Target, a group 1 glycosyl transferase sequence from Paramaledivibacter caminithermalis: MKPIYARSKVLLVPSICHEGFGRIIIEANINQVPVIASNVGGIKEAMGDGQVIIDDYLNINCFIDELNYLLNNYDWYKQLKKEALKNSIRFQETNLIQILNQFKV

Starting binder, a 70-residue minibinder: MSFKERLIKEVLERFPNYIIRIYVPEGEEEEEYEIGREVRLRVRVGGRTRIYPPPKNPNDILSLPSPSQQ

The two are predicted to dock like this:
């Protein structure tokens, strides 16, 4: 059985609101799916360092140009997959720390 | 045409050989488009999920919150 994100090449998160996106981003990242996301609210925290964040996120061409670039530059795509995996590990470590702190309080 | 609709159209037209996923929160809805040879939409509202187009095999229906909409 294929994980739903394992067959995806890229996830786009073109949000203009600041609601939590951590679940969707981490689910993609666990499967080494790179994310291209708007620079709004908590998205930057969920993305960690090294993934693609769009500052001009009301401009569709910014998303399309980044997508085109990574799909045509395999070494860059491979680097983004490594960054996605790193971010998924960071999130797992953060959750473990929160669980351990719960036991100490 | 909305930003979301324009983005989906551009992705479908320019990158038809890839599976590109677009996650778009829309108020109380979470919309997730899977764009490839066909477009699939998953909508989650309050913990319920609908998939469009509906599965052809009734046993493949994952989660439909109500009977066919009126």
């Amino acid at each position: 059985m294929k994980p739903i994100y394992a067959r995806s090449k890229v996830l786009l998160v073109p949000s203009i609101c600041h609601e939590g996106f951590g679940r969707i981003i981490i689910e993609a990242n666990i499967n080494q799916v790179p994310v291209i996301a708007s620079n709004v609210g908590g998205i930057k925290e969920a993305m960690g360092d090294g993934q693609v964040i769009i500052d001009d996120y009301l401009n569709i061409n910014c998303f399309i140009d980044e997508l085109n670039y990574l799909l045509n530059n395999y070494d860059w795509y491979k680097q983004l997959k490594k960054e996605a995996l790193k971010n998924s590990i960071r999130f797992q470590e953060t959750n473990l720390i929160q669980i351990l702190n719960q036991f100490k309080v | 045409m909305s930003f979301k609709e324009r983005l989906i159209k551009e992705v479908l037209e320019r990158f038809p050989n890839y599976i590109i996923r677009i996650y778009v929160p829309e108020g109380e809805e979470e919309e997730e488009y899977e764009i490839g040879r066909e477009v699939r939409l998953r909508v989650r509202v309050g913990g319920r999920t609908r998939i469009y187009p509906p599965p052809k095999n009734p046993n493949d229906i994952l989660s439909l919150p109500s009977p066919s909409q009126q």

The site comprised a target strand (Val10 to Val13), its flanking loops, and helical surfaces bearing Phe21, Arg23, Ile24 and the run from Ile60 to Leu71. The binder's first strand paired with the target strand, while its first helix and the following loop lay against target Ile60, Ile64 and their neighbors. All complexes described here were modeled, and the binding outcomes are predictions drawn from them, not measurements. Each mutant was compared with the template, meaning the best design up to that point.

F3L in the binder was predicted to leave binding essentially as it was. Phe3, in the first helix, had rested against target Leu58, Ile60 and Phe63. The smaller leucine reached only Leu58, but binder Leu7 picked up target Ile60, which may have offset the loss. The swap was not kept.

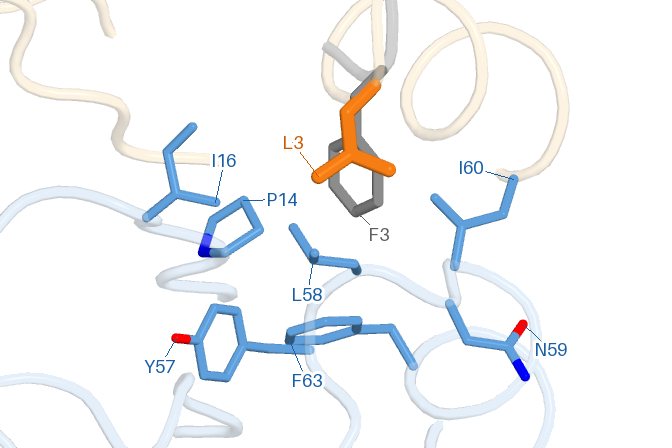
F3L near target Leu58, Ile60 and Phe63, with the old side chain in gray, the new one in orange and target residues in blue. In every panel, a dashed line is a polar contact in that particular model; the text counts only contacts that most of the models share.

As a result of F15Y, predicted affinity decreased. Phe15, in the loop after the first helix, had lain against target Ile64, Leu67, Asn68 and Leu71. Tyrosine kept the others but lost Ile64, suggesting that the added hydroxyl shifted the ring on this mostly nonpolar surface. The template kept its phenylalanine.

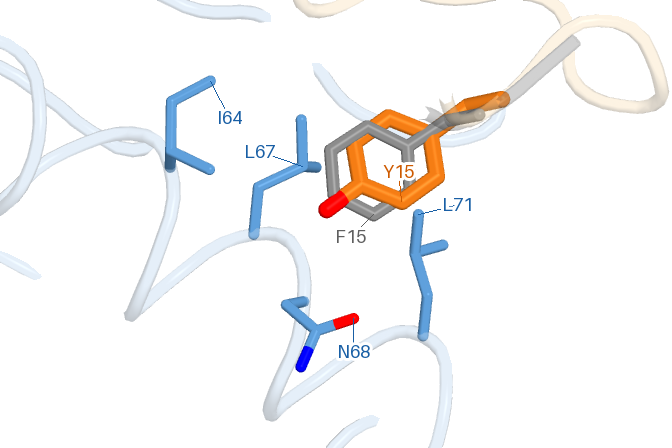
F15Y with target Ile64, Leu67, Asn68 and Leu71.

F15M/R40Y was likely a far poorer binder than the template, and could not be placed on the target with confidence. Binder Arg40, in the third strand, had made no lasting contact with the target. A flexible methionine may have been a poor substitute for the flat ring of Phe15, although an effect of Tyr40 on the fold could not be excluded. Both swaps were dropped.

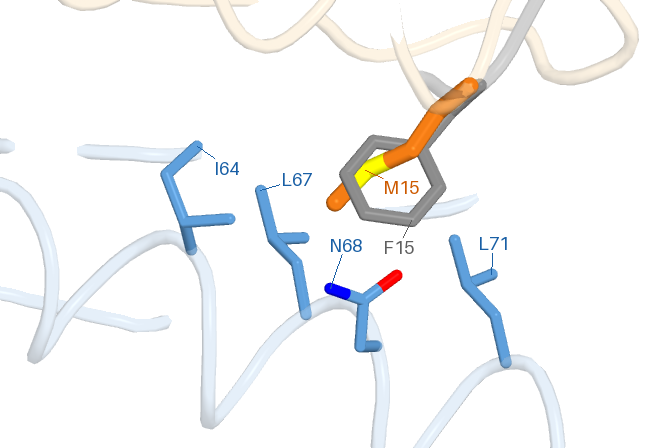
F15M with target Ile64, Leu67, Asn68 and Leu71.

The I19P/P25V mutant underperformed the template in the prediction and was set aside. Binder Ile19 had touched target Arg7 and Ser8 and formed a backbone hydrogen bond with Lys9. With proline, which has no amide hydrogen to donate, the bond was to target Val10 instead, while binder Val25 met target Phe21 as Pro25 had. Disturbed strand pairing was a plausible cause, but neither swap was tested alone.

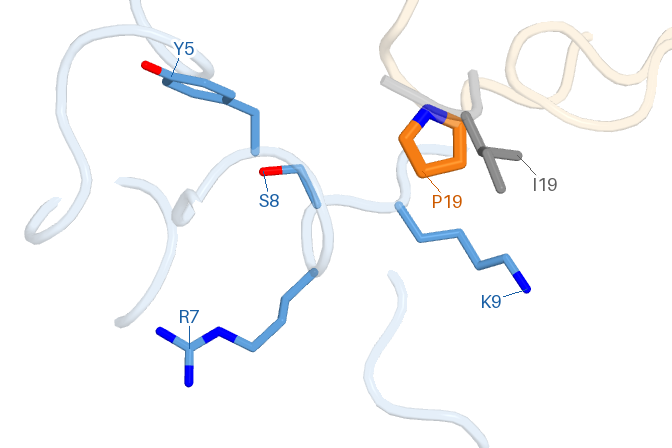
I19P with target Tyr5, Arg7, Ser8 and Lys9.

E30N was evaluated for its effect on binding, and the prediction was unfavorable. Glu30, in the binder's second strand, had formed a salt bridge with target Arg23. The shorter, neutral asparagine made no persistent contact with the target, so loss of the charge pair probably explained the decline. Glutamate was retained.

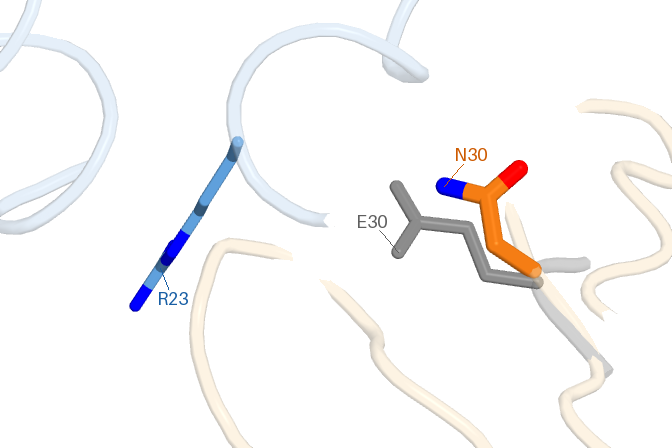
E30N with target Arg23.

R14F in the binder was predicted to weaken binding greatly. Arg14, in the first helix, had leaned on target Ile64, and the mutant yielded no reliable bound arrangement. Arginine can lay its aliphatic stem on a nonpolar residue while its charged tip stays in water, something a rigid ring may have been unable to imitate here. The swap was discarded.

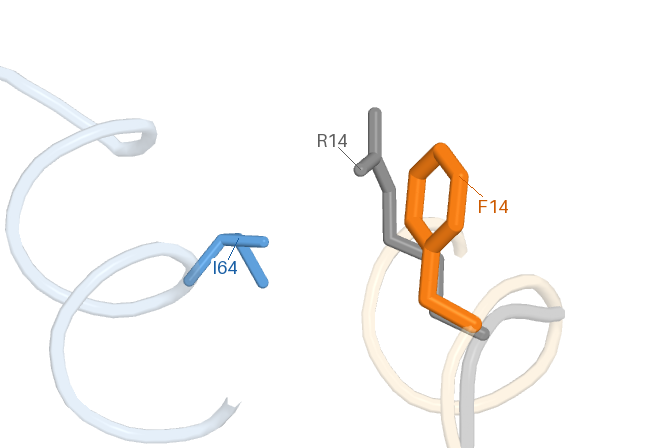
R14F with target Ile64.

With E5L/I8L, computed affinity decreased, and the template stayed as it was. Neither position in the first helix engaged the target before or after. Binder Ile20 lost its contact with target Val10, which could reflect a shift within the binder, but the contacts offered no direct explanation.

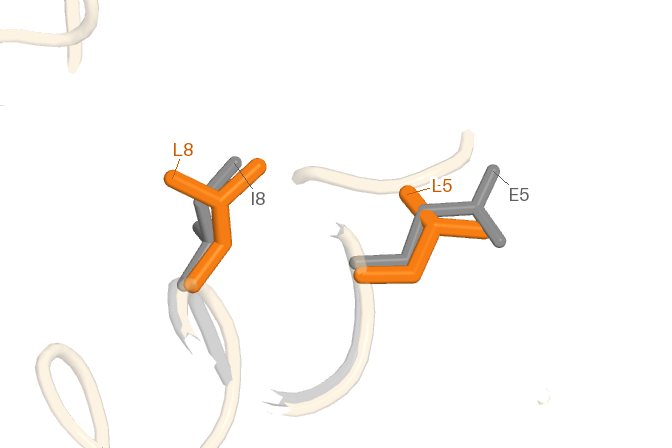
E5L/I8L, with no target residue close enough to be drawn.

P55I was likely a better binder than the template and took its place. This loop position lay off the interface as either proline or isoleucine. Binder Leu7 gained target Ile60, but that contact had also appeared in mutants that fared no better or worse, so the improvement remained unexplained.

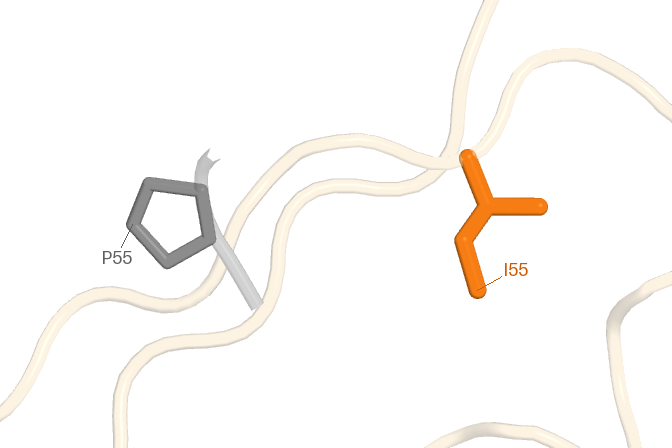
P55I, with the old binder laid onto the new pose and no target residue close enough to be drawn.

The P25M/E29V mutant was predicted to outperform the template and was carried forward. In the template, Pro25 of the binder's first strand had sat against target Ser15. Methionine instead reached target Gly20 and Phe21, where a long, flexible, nonpolar side chain could plausibly cover the exposed backbone and ring. Binder position 29 stayed clear of the target, but an indirect contribution from valine could not be ruled out.

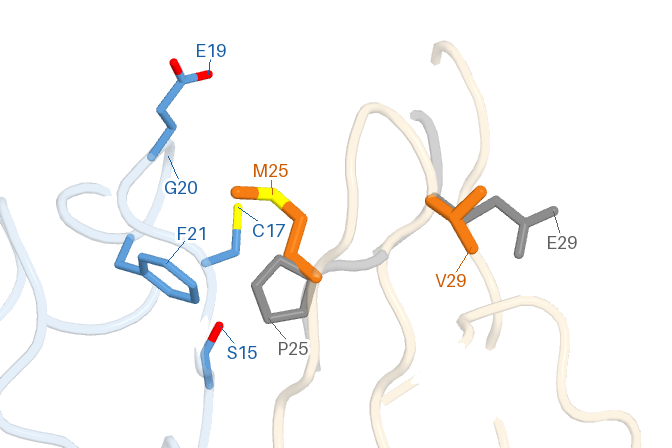
P25M/E29V with target Ser15, Cys17, Glu19, Gly20 and Phe21.

For R14I/V24Q, the computed effect on binding was unfavorable. Isoleucine only grazed target Ile64, on which binder Arg14 had rested, and glutamine gave up the contact that binder Val24 had made with target Pro14. Binder Phe3 also drew away from target Asn59. Either swap could have been responsible, since each thinned a nonpolar contact, and neither was kept.

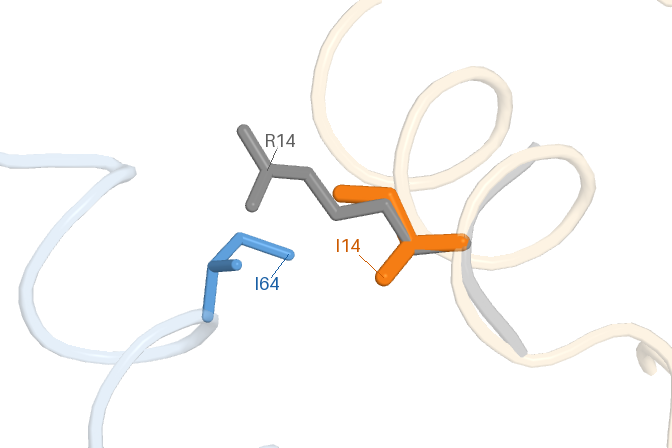
R14I with target Ile64.

I22P in the binder was predicted to weaken binding severely, leaving no trustworthy model of the complex. Ile22 had rested on target Leu12 and Pro14, between binder Arg21 and Tyr23, both of which hydrogen bonded to the target backbone. Proline probably distorted this paired stretch as well as removing nonpolar bulk. The template kept isoleucine.

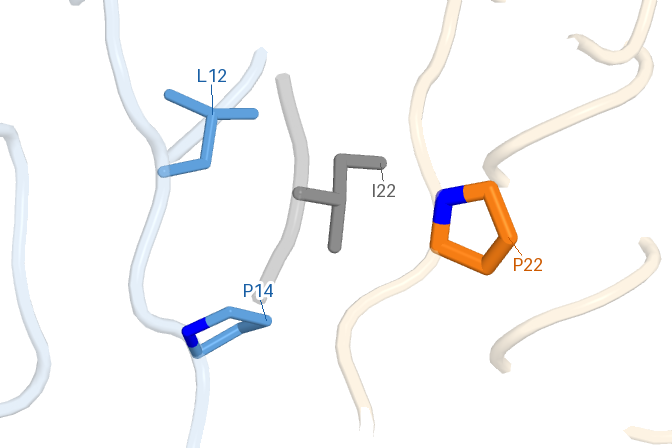
I22P laid onto the earlier design's pose, with target Leu12 and Pro14.

As a result of I20D/E34Q, predicted affinity fell sharply, and the binder could not be positioned with any certainty. Binder Ile20 had nestled among target Val10, Leu12 and Leu67, whereas Glu34, in the second strand, had only brushed target Ile4 and Arg7. The cost of burying a carboxylate among nonpolar side chains made aspartate the likelier culprit, though it was not isolated. Both swaps were abandoned.

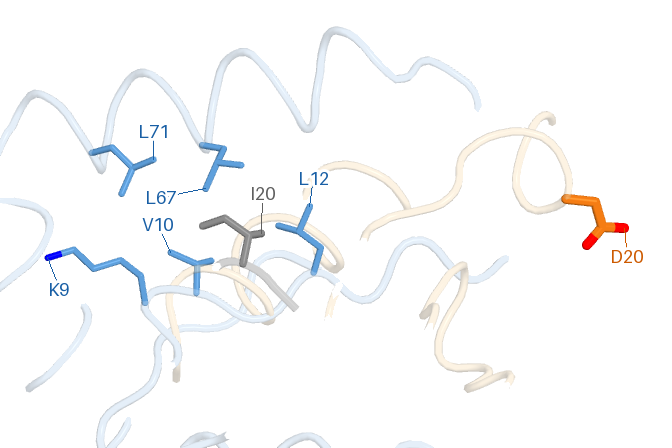
I20D laid onto the earlier design's pose, with target Lys9, Val10, Leu12, Leu67 and Leu71.

R14Q/I22Y was likely a poorer binder than the template and was not adopted. Glutamine scarcely reached target Ile64, and tyrosine kept target Pro14 but lost Leu12. Binder Phe3 gained target Pro14, while binder Leu7 parted from target Leu12 and binder Val24 from target Pro14. The bulky ring may have pried this nonpolar cluster apart, but its effect could not be separated from the loss of binder Arg14.

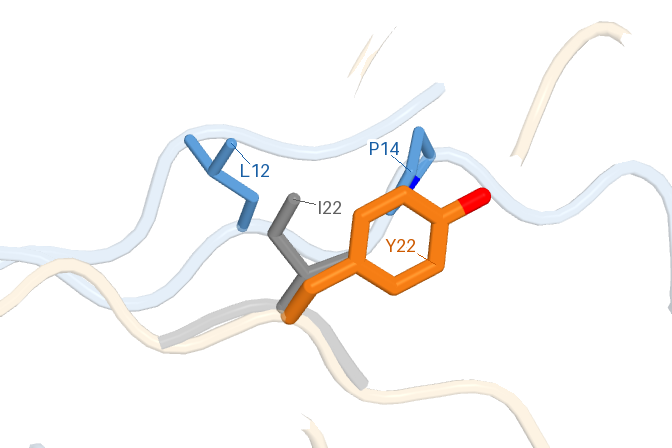
I22Y with target Leu12 and Pro14.

The F3Y/Y18F mutant performed like the template in the prediction and did not replace it. Binder Tyr3 kept target Leu58 and Ile60, exchanged Asn59 and Phe63 for Pro14, and hydrogen bonded to the backbone of target Tyr57. In the binder loop, Phe18 met target Lys9 and Leu71 just as Tyr18 had, suggesting that the hydroxyl there was dispensable. The new hydrogen bond came with no evident net gain.

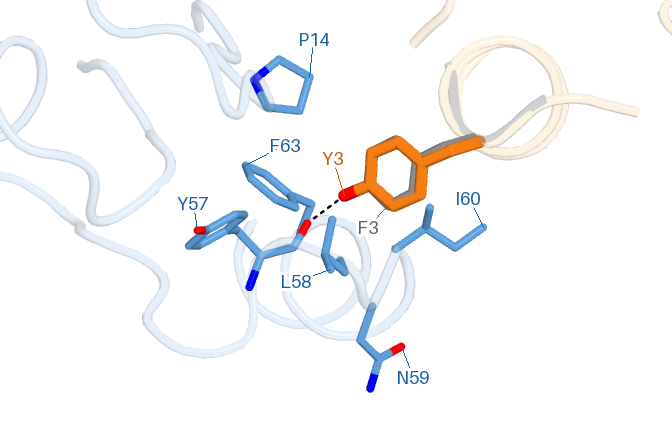
F3Y with target Pro14, Tyr57, Leu58, Asn59, Ile60 and Phe63.

F3L/Y23W was evaluated, and the predicted effect was neutral. Binder Leu3 held target Leu58 and Ile60 but released Asn59 and Phe63. Tryptophan preserved the backbone bond from binder Tyr23 to target Leu12 and the contacts with target Phe21 and Ile24, adding Val13 and Gly20. Binder Met25, however, lost target Gly20 and Phe21, so the larger ring may simply have taken over its surface. The template was unchanged.

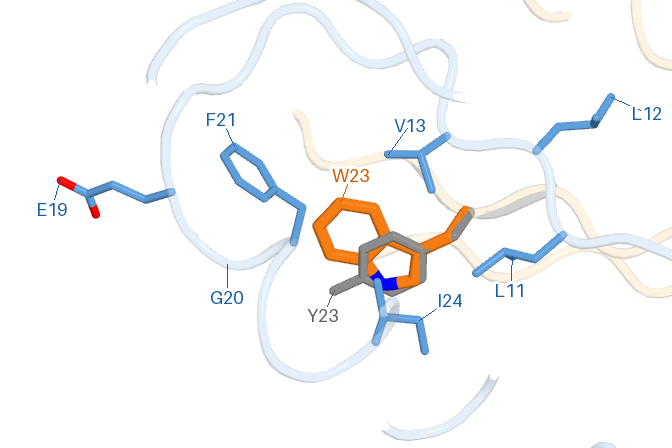
Y23W with target Leu11, Leu12, Val13, Glu19, Gly20, Phe21 and Ile24.

I19T in the binder left predicted binding about where it was. Threonine, β-branched like isoleucine and well suited to a strand, maintained both the contact with target Ser8 and the backbone bond to target Lys9. Despite some reshuffling of contacts elsewhere, this suggested that backbone geometry mattered more here than a nonpolar side chain. The swap was not carried forward.

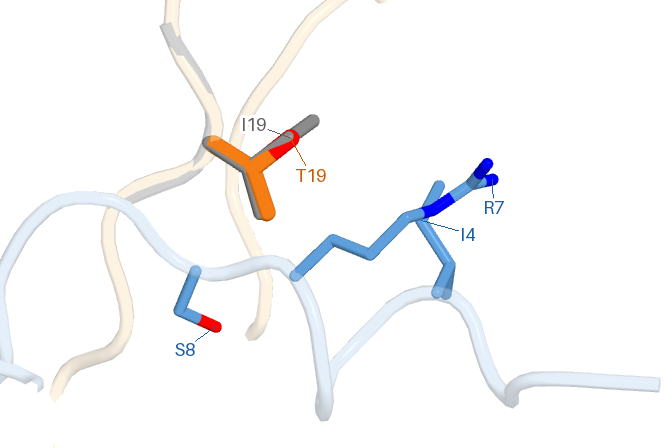
I19T with target Ile4, Arg7 and Ser8.

With F3M/V24Y, predicted affinity increased, and the mutant became the template. Binder Met3 retained target Leu58 and Ile60 without Asn59 or Phe63, and Tyr24 lay on target Pro14 as Val24 had. Gln70, at the binder's C-terminus, newly touched target Ile16 and hydrogen bonded to its backbone and to target Ser15. Aromatic rings stack well on proline, so Tyr24 may have helped, but the gain could not be assigned to either swap or to the new tail contacts.

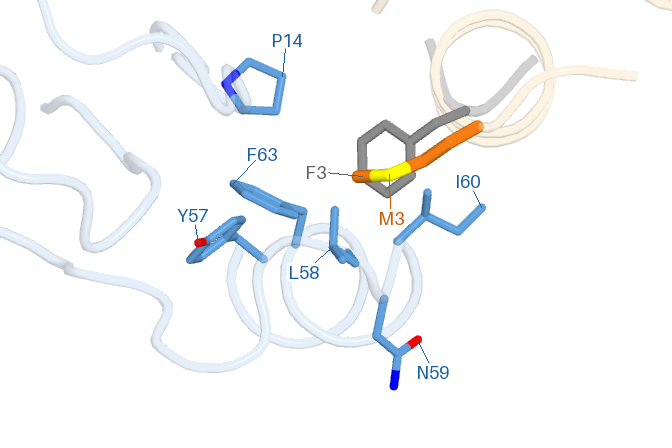
F3M with target Pro14, Tyr57, Leu58, Asn59, Ile60 and Phe63.

The best design overall carried F3M/V24Y/P25M/E29V/P55I. It had a confidently modeled interface and was predicted to bind far better than the starting binder.

Final binder: MSMKERLIKEVLERFPNYIIRIYYMEGEVEEEYEIGREVRLRVRVGGRTRIYPPIKNPNDILSLPSPSQQ

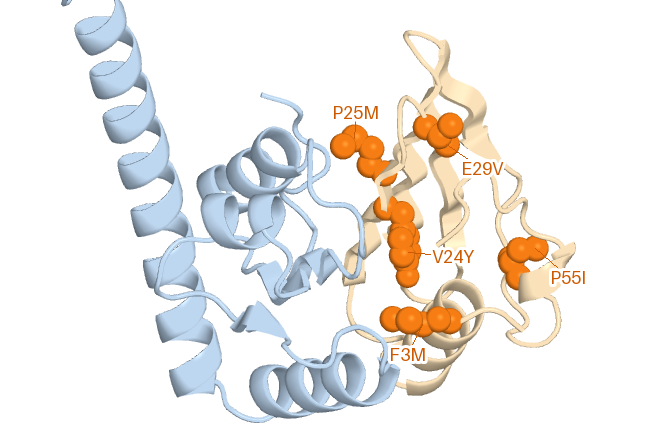
The whole final complex, with the target in pale blue, the binder in pale orange and side chains that differ from the start as orange spheres.

Taken together, the predictions favored a binder strand paired with target Lys9, Val10 and Leu12 through the backbone of binder residues 19, 21 and 23. They favored branched nonpolar side chains at binder positions 20 and 22, covering target Val10, Leu12, Pro14 and Leu67. On the target helix, they favored binder Phe15 over Ile64 to Leu71 and the long stem of binder Arg14 on Ile64, while target Arg23 was best met by an acidic residue at binder position 30. Tyr24 on target Pro14 and Met25 on target Gly20 and Phe21 were promising binder residues, though each arrived with a second swap. Binder position 3 accepted varied hydrophobic side chains beside target Leu58, and conservative changes were tolerated at 18, 19 and 23.

The predictions argued against proline at binder positions 19 or 22, a charge at 20, tyrosine at 22, a polar side chain at 24, and the tested replacements of binder Arg14, Phe15 and Glu30, although several of these were seen only in double mutants. Swaps away from the interface moved predicted binding in both directions, so they could not be assumed harmless.